# Mutating a nanobody against an HPt domain

The surface this nanobody covers is mostly helical: a patch of leucine, valine, methionine and phenylalanine, bordered by tyrosines, a glutamate and other polar residues. It belongs to an HPt domain-containing protein from a Rhodospirillaceae bacterium. However reasonable they look, the structures and binding effects here are computed, not measured.

Target sequence: MASEPGPAIDLDHLGIYTQGNRDLELELLTMFLPNAQGYVDAMAEQAEVVHDSEAWWMSAHSLKGVSLGVGAGQLAELAEAAELLRDGAAHRRQEQIAALRSALERVRRFVAELG

Starting nanobody: EVQLVESGGGLVQPGGSLRLSCTTSTSLSNVNLLGWYRQAPGKQRELVASIVLSGKTAYADSMKGRFTISRDNARNTVFLEMNNLTTEDTAVYYCNALIFGGSSPGFDYWGQGTQVTVSS

Structure prediction before any mutation:
């Protein structure tokens, strides 16, 4: 069964770097958000123009890496799914972008509630 | 692959000082967080000091005032100056770099650690 999505950010995982220091959590996540947004925006551009499957995969792969790193589990899972769509149908990539945007907004709200 | 090379650990008497260095194989402008962590036998790894890309620093409460993190961007090196050391500071000290946007599945990089032993 797909587990409940869990929290937007696994703070216990992030605690490896922060030890629960809220100022550090906010600094890292505040740097993460525009970075993650940039990958999603790049993928959205690829989904709307002539498809470049290498660029799509690289953006999805990078998003997966940083998402796993900060403990953004849902975002990481969706980025992994996006990797598999590099040669898939264009409408599937568009659906994946919508899902990624929703998950990123979940993270953004989580970070706003921390601060 | 980003590599971190630590140096400067060793044996020091209580009340003494040490300066640890960590050289990165990438420009520090690519590193979102640089940090020093330590792990004493039987304890969990804990943050000692960190410096974010903006230059803002943070310290664990017990280290504030005794330890100073700094960096030399031109040399891709981060430092930890440790003063007034006590036996409770005995641990392996690790350098860590967090990099958003790497191409590998990991986003954090750790050095091998350097032993600091405070003993009379």
């Amino acid at each position: 069964m797909a587990s409940e999505p869990g929290p937007a950010i696994d703070l216990d995982h992030l605690g490896i770097y922060t030890q629960g220091n809220r100022d550090l959590e906010l600094e890292l996540l505040t740097m993460f958000l525009p970075n993650a947004q940039g990958y999603v925006d790049a993928m959205a551009e690829q989904a709307e123009v002539v498809h470049d499957s290498e660029a799509w995969w690289m953006s999805a792969h990078s998003l997966k890496g940083v998402s796993l790193g900060v403990g953004a589990g849902q975002l990481a899972e969706l980025a992994e799914a996006a990797e598999l769509l590099r040669d898939g149908a264009a409408h599937r990539r568009q659906e994946q972008i919508a899902a990624l945007r929703s998950a990123l907004e979940r993270v953004r709200r989580f970070v706003a509630e921390l601060g | 692959e980003v590599q971190l090379v630590e140096s400067g650990g060793g044996l020091v008497q209580p009340g003494g000082s040490l300066r640890l260095s960590c050289t990165t194989s990438t420009s520090l402008s690519n590193v979102n967080l640089l940090g020093w962590y330590r792990q004493a036998p039987g304890k969990q790894r804990e943050l000692v000091a960190s410096i974010v890309l903006s230059g803002k620093t943070a310290y664990a409460d017990s280290m504030k005032g005794r330890f100073t993190i700094s960096r030399d961007n031109a040399r891709n090196t981060v430092f930890l100056e440790m003063n007034n050391l006590t036996t409770e500071d005995t641990a392996v000290y690790y350098c860590n770099a967090l990099i958003f946007g790497g191409s590998s599945p990991g986003f954090d990089y750790w050095g091998q650690g350097t032993q600091v032993t405070v003993s009379s």

Numbering runs sequentially along each chain, with no antibody scheme. At the start, the binder's CDR3 loop lays Leu98, Phe100 and Phe107 across the hydrophobic patch, and its Asp108 hydrogen-bonds to target Tyr17. CDR1 and CDR2 cover target Leu24, Glu27, Leu28 and Met31, while the framework meets target Tyr17 and Gln19. Each design mutates the parent, meaning the best binder so far.

## 1. P105G

Binder Pro105, in CDR3, only grazes target His61 and Gly65. With glycine there, the design is much more likely to bind, by the model, and becomes the parent.

Gly105 makes equally little contact, but binder Ser104 gains a backbone hydrogen bond to target His61, and binder Phe107 reaches target Val66. Removing proline's ring probably frees the loop to seat its neighbours better.

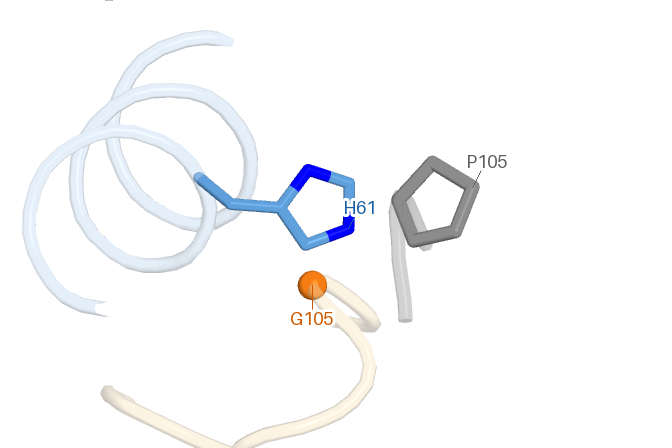
P105G near target His61, with the old side chain gray, the new one orange and the target's residues blue. Dashes in these pictures mark polar contacts in a single prediction; only those that persist from model to model count as bonds in the text.

## 2. F100Y, S104D

Binder Phe100 sits among target Leu28, Met31, Phe32, Asn35, Val66 and Val70, and binder Ser104 has its backbone bond to target His61. The predicted effect is positive, and both mutations carry forward.

Tyr100 keeps most of the packing and hydrogen-bonds to the backbone of target Leu28, while Asp104 merely brushes target His61. A hydroxyl anchoring the ring could explain the gain, though the mutations are not separated.

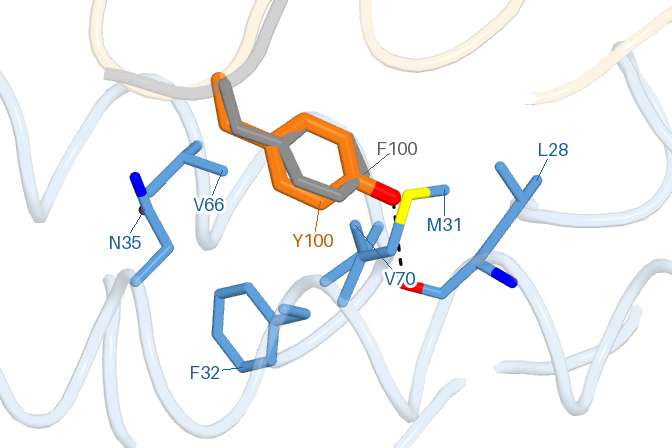
F100Y among target Leu28, Met31, Phe32, Asn35, Val66 and Val70.

## 3. L98I

Binder Leu98 rests against target Tyr17 and Leu28. Its isomer leaves predicted binding about the same, so the parent stays.

Ile98 touches the same pair, and binder Tyr100 adds contact with target Val70. This spot seems to accept either branching pattern in a medium-sized aliphatic side chain.

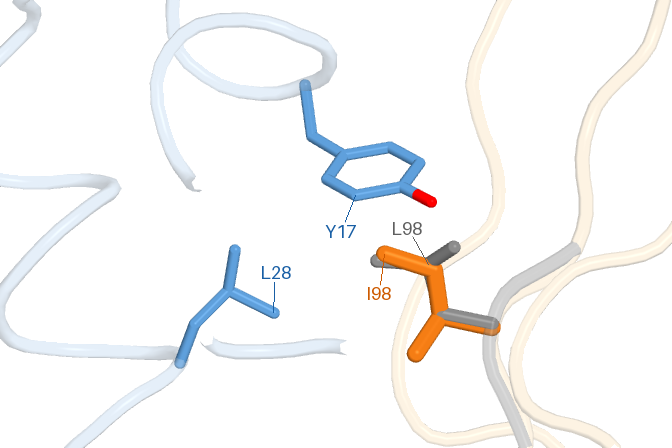
L98I beside target Tyr17 and Leu28.

## 4. V52G, Y100F, G105P

Binder Val52, in CDR2, lies against target Glu27 and Met31. In CDR3, Tyr100 bonds to the backbone of target Leu28, and Gly105 skims target His61 and Gly65. By the model, this design is much less likely to bind.

Gly52 has little contact, Phe100 lacks the bonding hydroxyl, and Pro105 presses on target His61. Binder Tyr37 also loses target Tyr17. Restoring proline probably costs something, given design 1, but all three mutations may contribute.

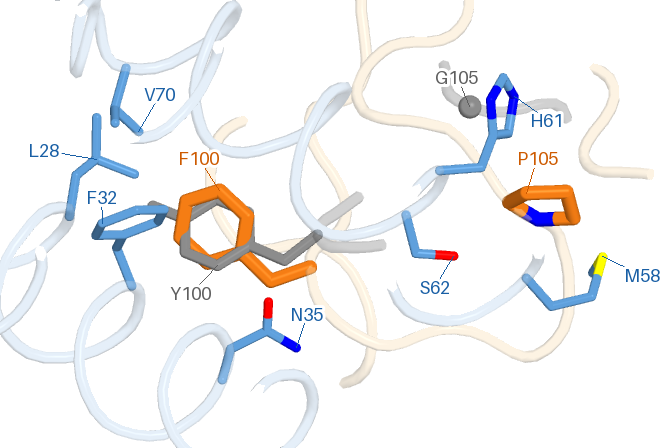
Y100F and G105P, with target residues including Leu28, Phe32 and His61.

## 5. V52F, D104N, F107A

Binder Val52 contacts target Glu27 and Met31, and binder Asp104 lightly meets target His61. Binder Phe107 spans target Tyr17, Val66, Gly69 and Val70. The predicted effect is strongly negative.

The model cannot place this binder reliably, so its contacts are unknown. Losing the broad ring at 107 and crowding position 52 are both plausible causes.

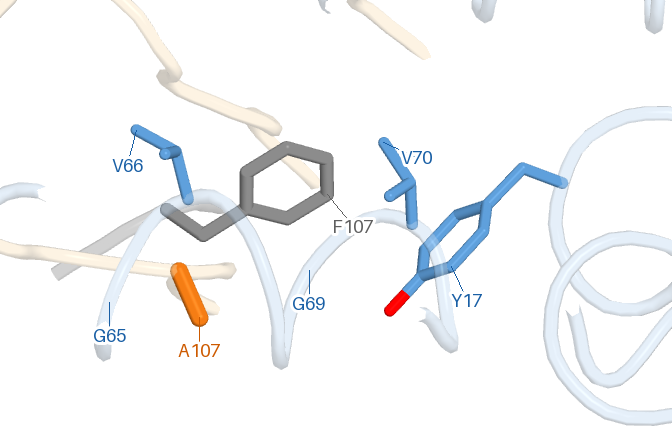
F107A with target Tyr17, Gly65, Val66, Gly69 and Val70.

## 6. F107T, D108F

Binder Phe107 and Asp108 both lean on target Tyr17, the aspartate also hydrogen-bonding to it. Moving the aromatic ring one position along makes binding far less likely in the model.

Thr107 bonds to the backbone of target Gly65 and Val66, and Phe108 lies against target Tyr17 and Gly69. The salt bridge from binder Lys56 to target Glu27 disappears. The new contacts apparently cannot replace hydrophobic coverage at 107 and a polar partner at 108.

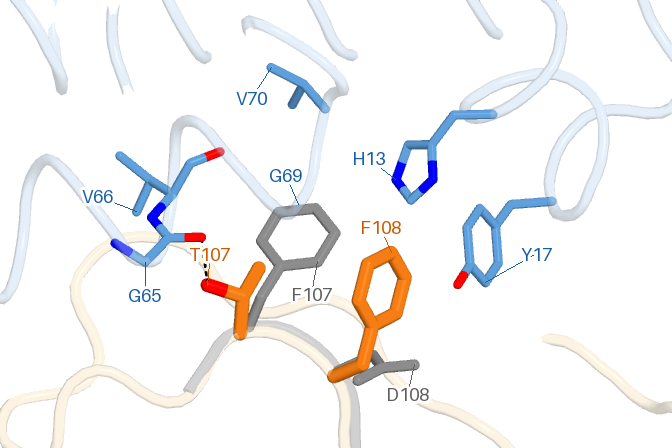
F107T and D108F, with target residues including Tyr17, Gly65, Val66 and Gly69.

## 7. A58V, F107I, D108N

Binder Ala58, in CDR2, hardly reaches target Asn21 and Leu24, while binder Phe107 and Asp108 hold target Tyr17. The model predicts a large negative effect.

Val58 now packs against target Leu24, and Asn108 keeps the hydrogen bond to target Tyr17, but Ile107 finds no lasting contact. That points to 107, where hydrophobicity without a ring's reach may be insufficient.

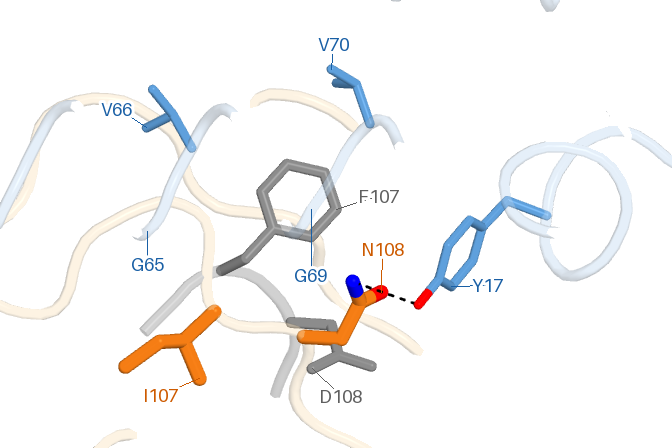
F107I and D108N with target Tyr17, Gly65, Val66, Gly69 and Val70.

## 8. L98I, G101N, S103R

Within CDR3, Leu98 contacts target Tyr17 and Leu28, Gly101 makes a backbone hydrogen bond to target Tyr39, and Ser103 grazes target His61. The design is more likely to bind, by the model, and becomes the parent with all three mutations.

Ile98 keeps leucine's partners, and Asn101 makes only faint contact. Arg103 lies against target Tyr39, and both it and binder Tyr100 form backbone hydrogen bonds to that residue. Since L98I alone is neutral, the gain probably comes from this fuller engagement of target Tyr39.

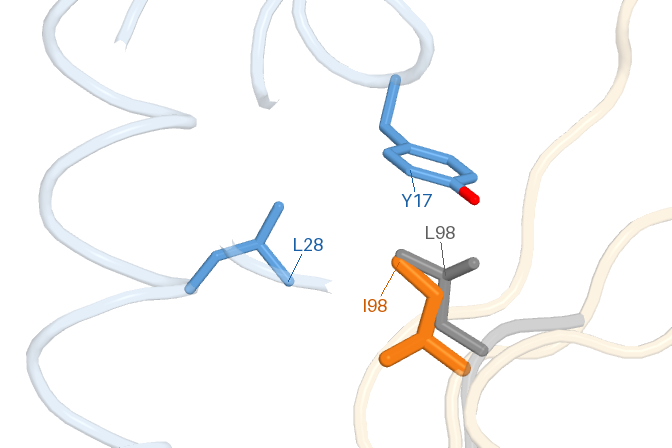
L98I against target Tyr17 and Leu28.

## 9. I98Y, Y100I

Binder Ile98 touches target Tyr17 and Leu28, and binder Tyr100 fills the pocket around target Phe32. Exchanging the two residues has a strongly negative predicted effect.

Tyr98 reaches the backbone of target Gly69 and Val70 with hydrogen bonds. Ile100 retains much of the packing but loses the bonds to target Leu28 and Tyr39, and the binder's Lys56 salt bridge breaks. Where the tyrosine sits seems to matter more than overall composition.

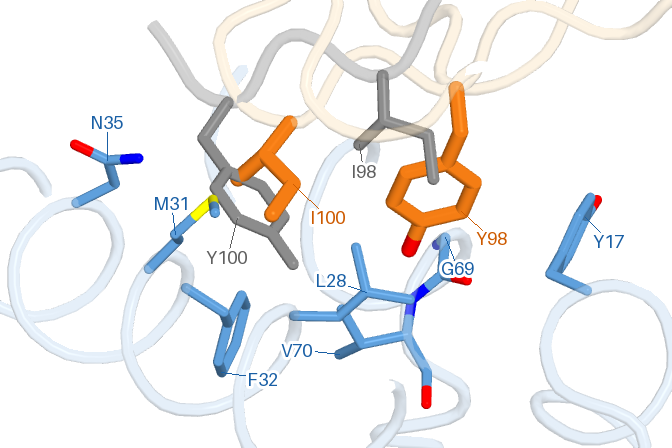
I98Y and Y100I, with target residues including Tyr17, Leu28, Phe32 and Gly69.

## 10. S54P, I98F, Y100H

Binder Ser54, in CDR2, just brushes target Glu27, while binder Ile98 and Tyr100 both engage target Leu28. This combination is far less likely to bind, by the model.

No dependable arrangement of the complex emerges, so contacts cannot explain the result. A stiffer CDR2, extra bulk at 98 and a smaller, more polar ring at 100 are all candidates.

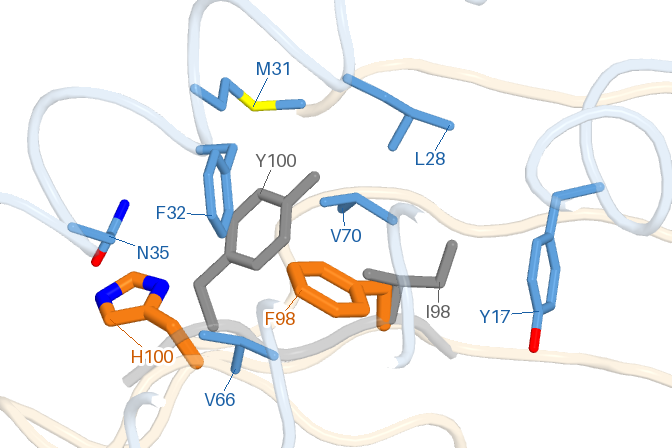
I98F and Y100H overlaid on the parent's pose, near target Tyr17, Leu28, Met31 and Phe32.

## 11. L53D, Y100A

Binder Leu53, in CDR2, has marginal contact with target Met31, which also lines the pocket holding binder Tyr100. The predicted effect is large and negative.

Asp53 has no stable partner, Ala100 scarcely reaches the pocket walls, and binder Arg103 lets go of target Tyr39. An emptied pocket is the likeliest cause, although L53D may add to it.

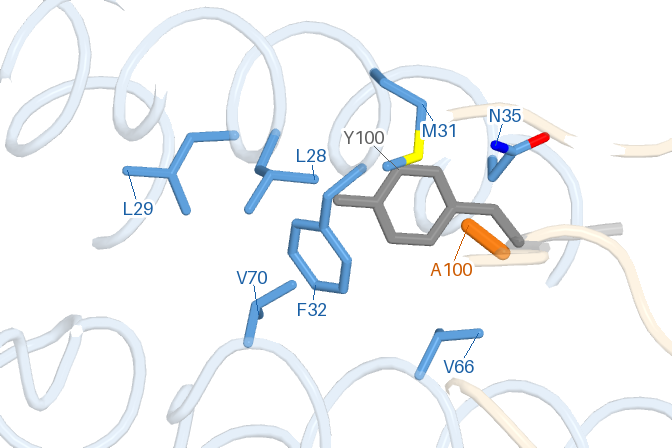
Y100A, with target residues including Leu28, Met31, Asn35 and Val66.

## 12. L33T, V52T

Binder Leu33, in CDR1, covers target Leu24 and Leu28, and binder Val52 covers target Glu27 and Met31. With threonine at both, modelled binding becomes much less likely.

Thr33 keeps only target Leu28 and Thr52 only target Glu27, and binder Arg103 loses target Tyr39. Threonine resembles valine in shape, but its hydroxyl probably suits this largely nonpolar helix face poorly.

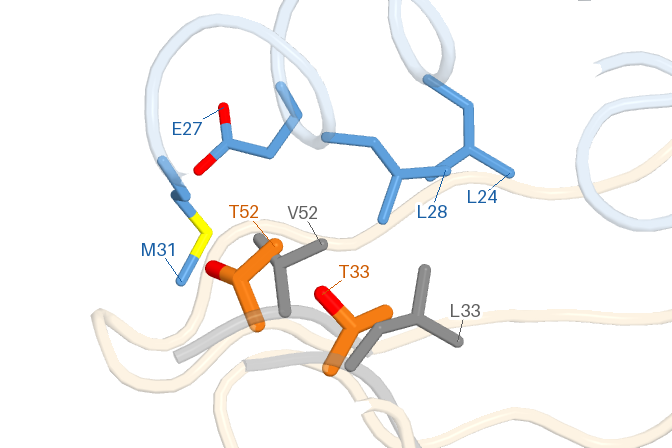
L33T and V52T facing target Leu24, Glu27, Leu28 and Met31.

## 13. G102Y, D104P, G105L

These CDR3 residues all touch lightly: Gly102 at target Tyr39, and Asp104 and Gly105 around target His61 and Ser62. The model finds the design far less likely to bind.

The replacements remain peripheral. Binder Arg103 gains target Met58 but loses its backbone bond to target Tyr39. These contacts explain little; replacing two glycines and adding a proline may restrict the loop's shape.

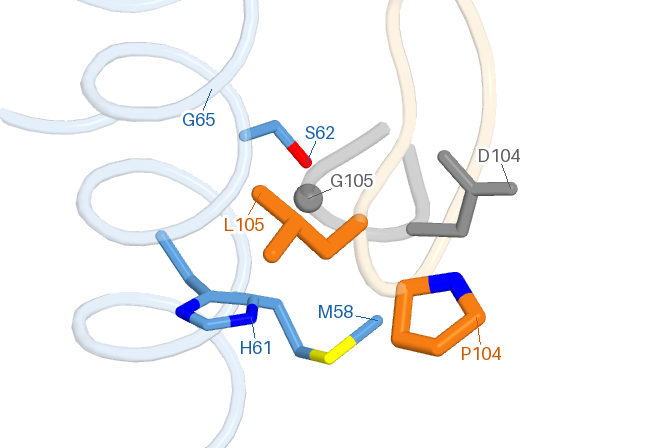
D104P and G105L near target Met58, His61, Ser62 and Gly65.

## 14. S50H, L53F, D108I

In CDR2, Ser50 skims target Leu24 and Leu53 skims target Met31, while binder Asp108 hydrogen-bonds to target Tyr17. Together the mutations have a strongly negative predicted effect.

The binder's placement is too uncertain for contacts to be read. Isoleucine's side chain cannot hydrogen-bond, and the larger CDR2 residues might crowd the interface, but both explanations are conjecture.

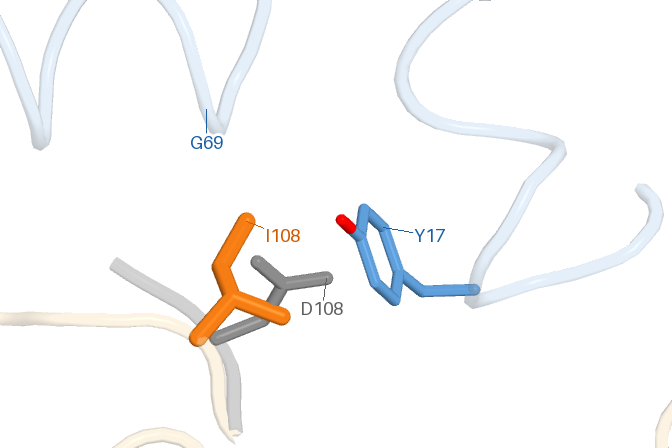
D108I superimposed on the parent's pose, beside target Tyr17 and Gly69.

## 15. L53F, Y100D

Binder Leu53 sits at the fringe of target Met31, and binder Tyr100 packs among target Met31, Phe32, Asn35, Val66 and Val70. Binding is much less likely for this design, by the model.

Phe53 makes no persistent contact. Asp100 forms a backbone hydrogen bond to target Asn35 but packs only against target Val66, and binder Arg103 leaves target Tyr39. A short, charged side chain is probably costly in so hydrophobic a pocket.

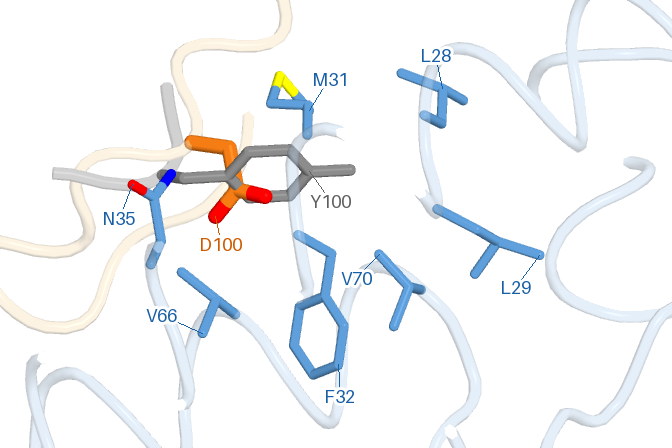
Y100D, with target residues including Met31, Phe32, Asn35 and Val66.

## 16. I98L, N101V

Binder Ile98 rests on target Tyr17 and Leu28, and binder Asn101 grazes target Asn35 and Tyr39. The predicted effect is sharply negative.

Both replacements keep those contacts, yet binder Arg103 trades target Tyr39 for Met58. Because leucine and isoleucine are equivalent in design 3, suspicion falls on Val101, whose branching near the backbone may reshape the loop.

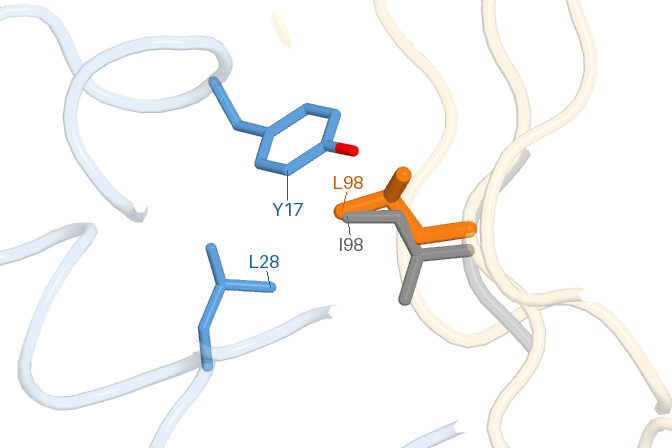
I98L beside target Tyr17 and Leu28.

## 17. D108T

Binder Asp108 both packs against target Tyr17 and hydrogen-bonds to it. With threonine, the design is less likely to bind, by the model.

Thr108 keeps the packing but loses the bond. As a lone mutation, this is the clearest sign that the bond matters, presumably because a carboxylate is a good acceptor for the tyrosine hydroxyl.

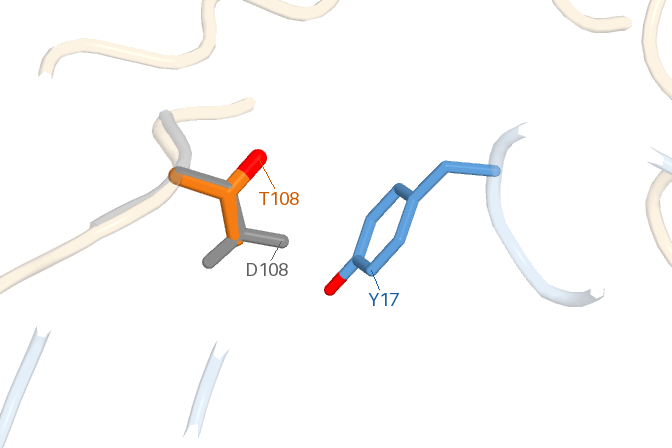
D108T next to target Tyr17.

## 18. L33I, I98Y

Binder Leu33 contacts target Leu24 and Leu28, and binder Ile98 contacts target Tyr17 and Leu28. The model predicts a negative effect.

The binder shifts on the target. Ile33 moves to target Tyr17, Tyr98 bonds to target His13 and the Gly69 backbone, and neither covers target Leu28. The larger ring may push the binder out of register despite the new bonds.

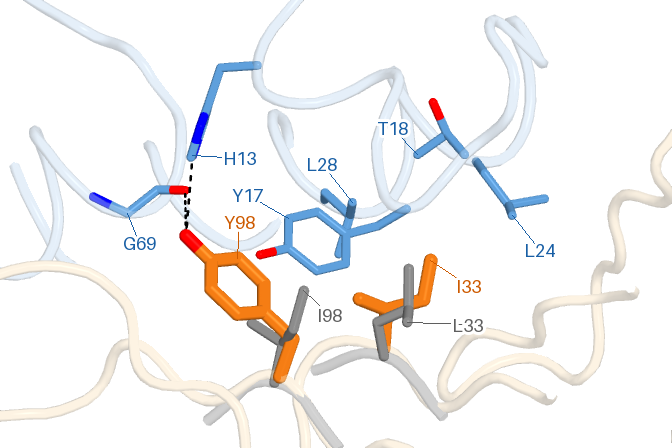
L33I and I98Y near target His13, Tyr17, Leu28 and Gly69, with the parent overlaid on the new pose.

## 19. I98L, N101G, G105P

Binder Ile98 lies on target Tyr17 and Leu28. Binder Asn101 brushes target Asn35 and Tyr39, and binder Gly105 skims target His61, Ser62 and Gly65. Returning all three to their starting residues makes predicted binding much less likely.

Leu98 keeps its partners and the other two touch only lightly, but binder Tyr100 and Arg103 both lose their bonds to target Tyr39. An altered loop shape is the probable cause, consistent with proline's cost in design 1.

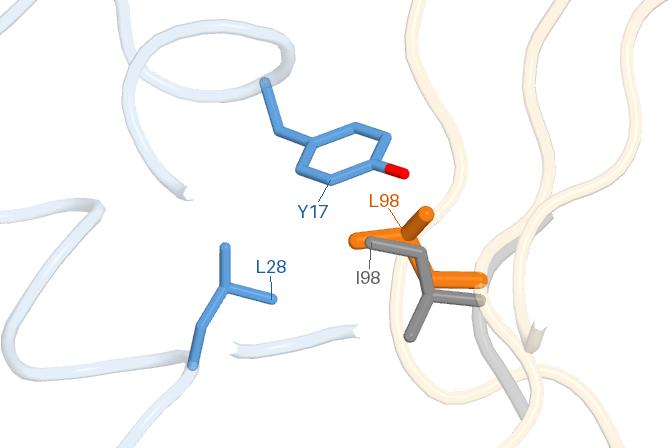
I98L with target Tyr17 and Leu28.

## The best design and what the target wants

Design 8 is the best overall, carrying L98I, F100Y, G101N, S103R, S104D and P105G. By the model, it is much more likely to bind than the start, and its interface is predicted with confidence.

Final nanobody: EVQLVESGGGLVQPGGSLRLSCTTSTSLSNVNLLGWYRQAPGKQRELVASIVLSGKTAYADSMKGRFTISRDNARNTVFLEMNNLTTEDTAVYYCNAIIYNGRDGGFDYWGQGTQVTVSS

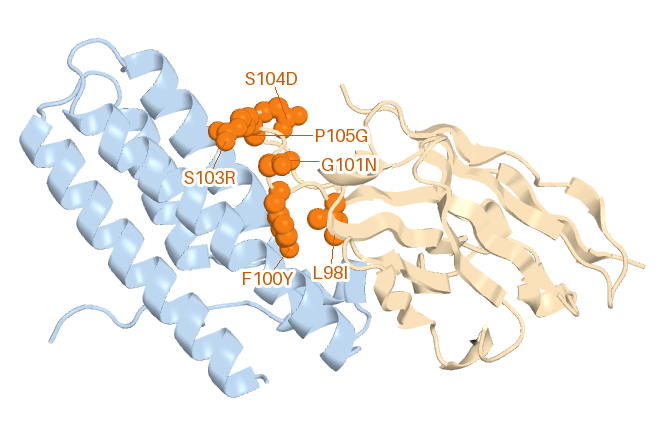
The final complex, with the target pale blue, the binder pale orange and side chains that differ from the start as orange spheres.

The predictions favor two aromatic anchors in CDR3: Tyr100, filling the pocket by target Met31 and Phe32 while bonding to the Leu28 backbone, and Phe107, spanning target Tyr17, Val66, Gly69 and Val70. Around them, they favor aliphatic residues on the helix bearing target Leu28: binder Leu33, Val52, and isoleucine or leucine at 98.

At the polar rim, the favored design holds target Tyr17 with binder Asp108 and Tyr37, target Gln19 with binder Leu47, target Glu27 with binder Lys56, and target Tyr39 with binder Arg103. Glycine at 105, and perhaps asparagine at 101, appears to help through loop shape.

The predictions argue against proline at 105, small or charged residues at 100, losing the ring at 107, aromatic bulk at 98, threonines at 33 and 52, and giving up the hydrogen bond at 108. Of these warnings, only those for 105 and 108 rest on single mutations; the others are inferred from combined changes.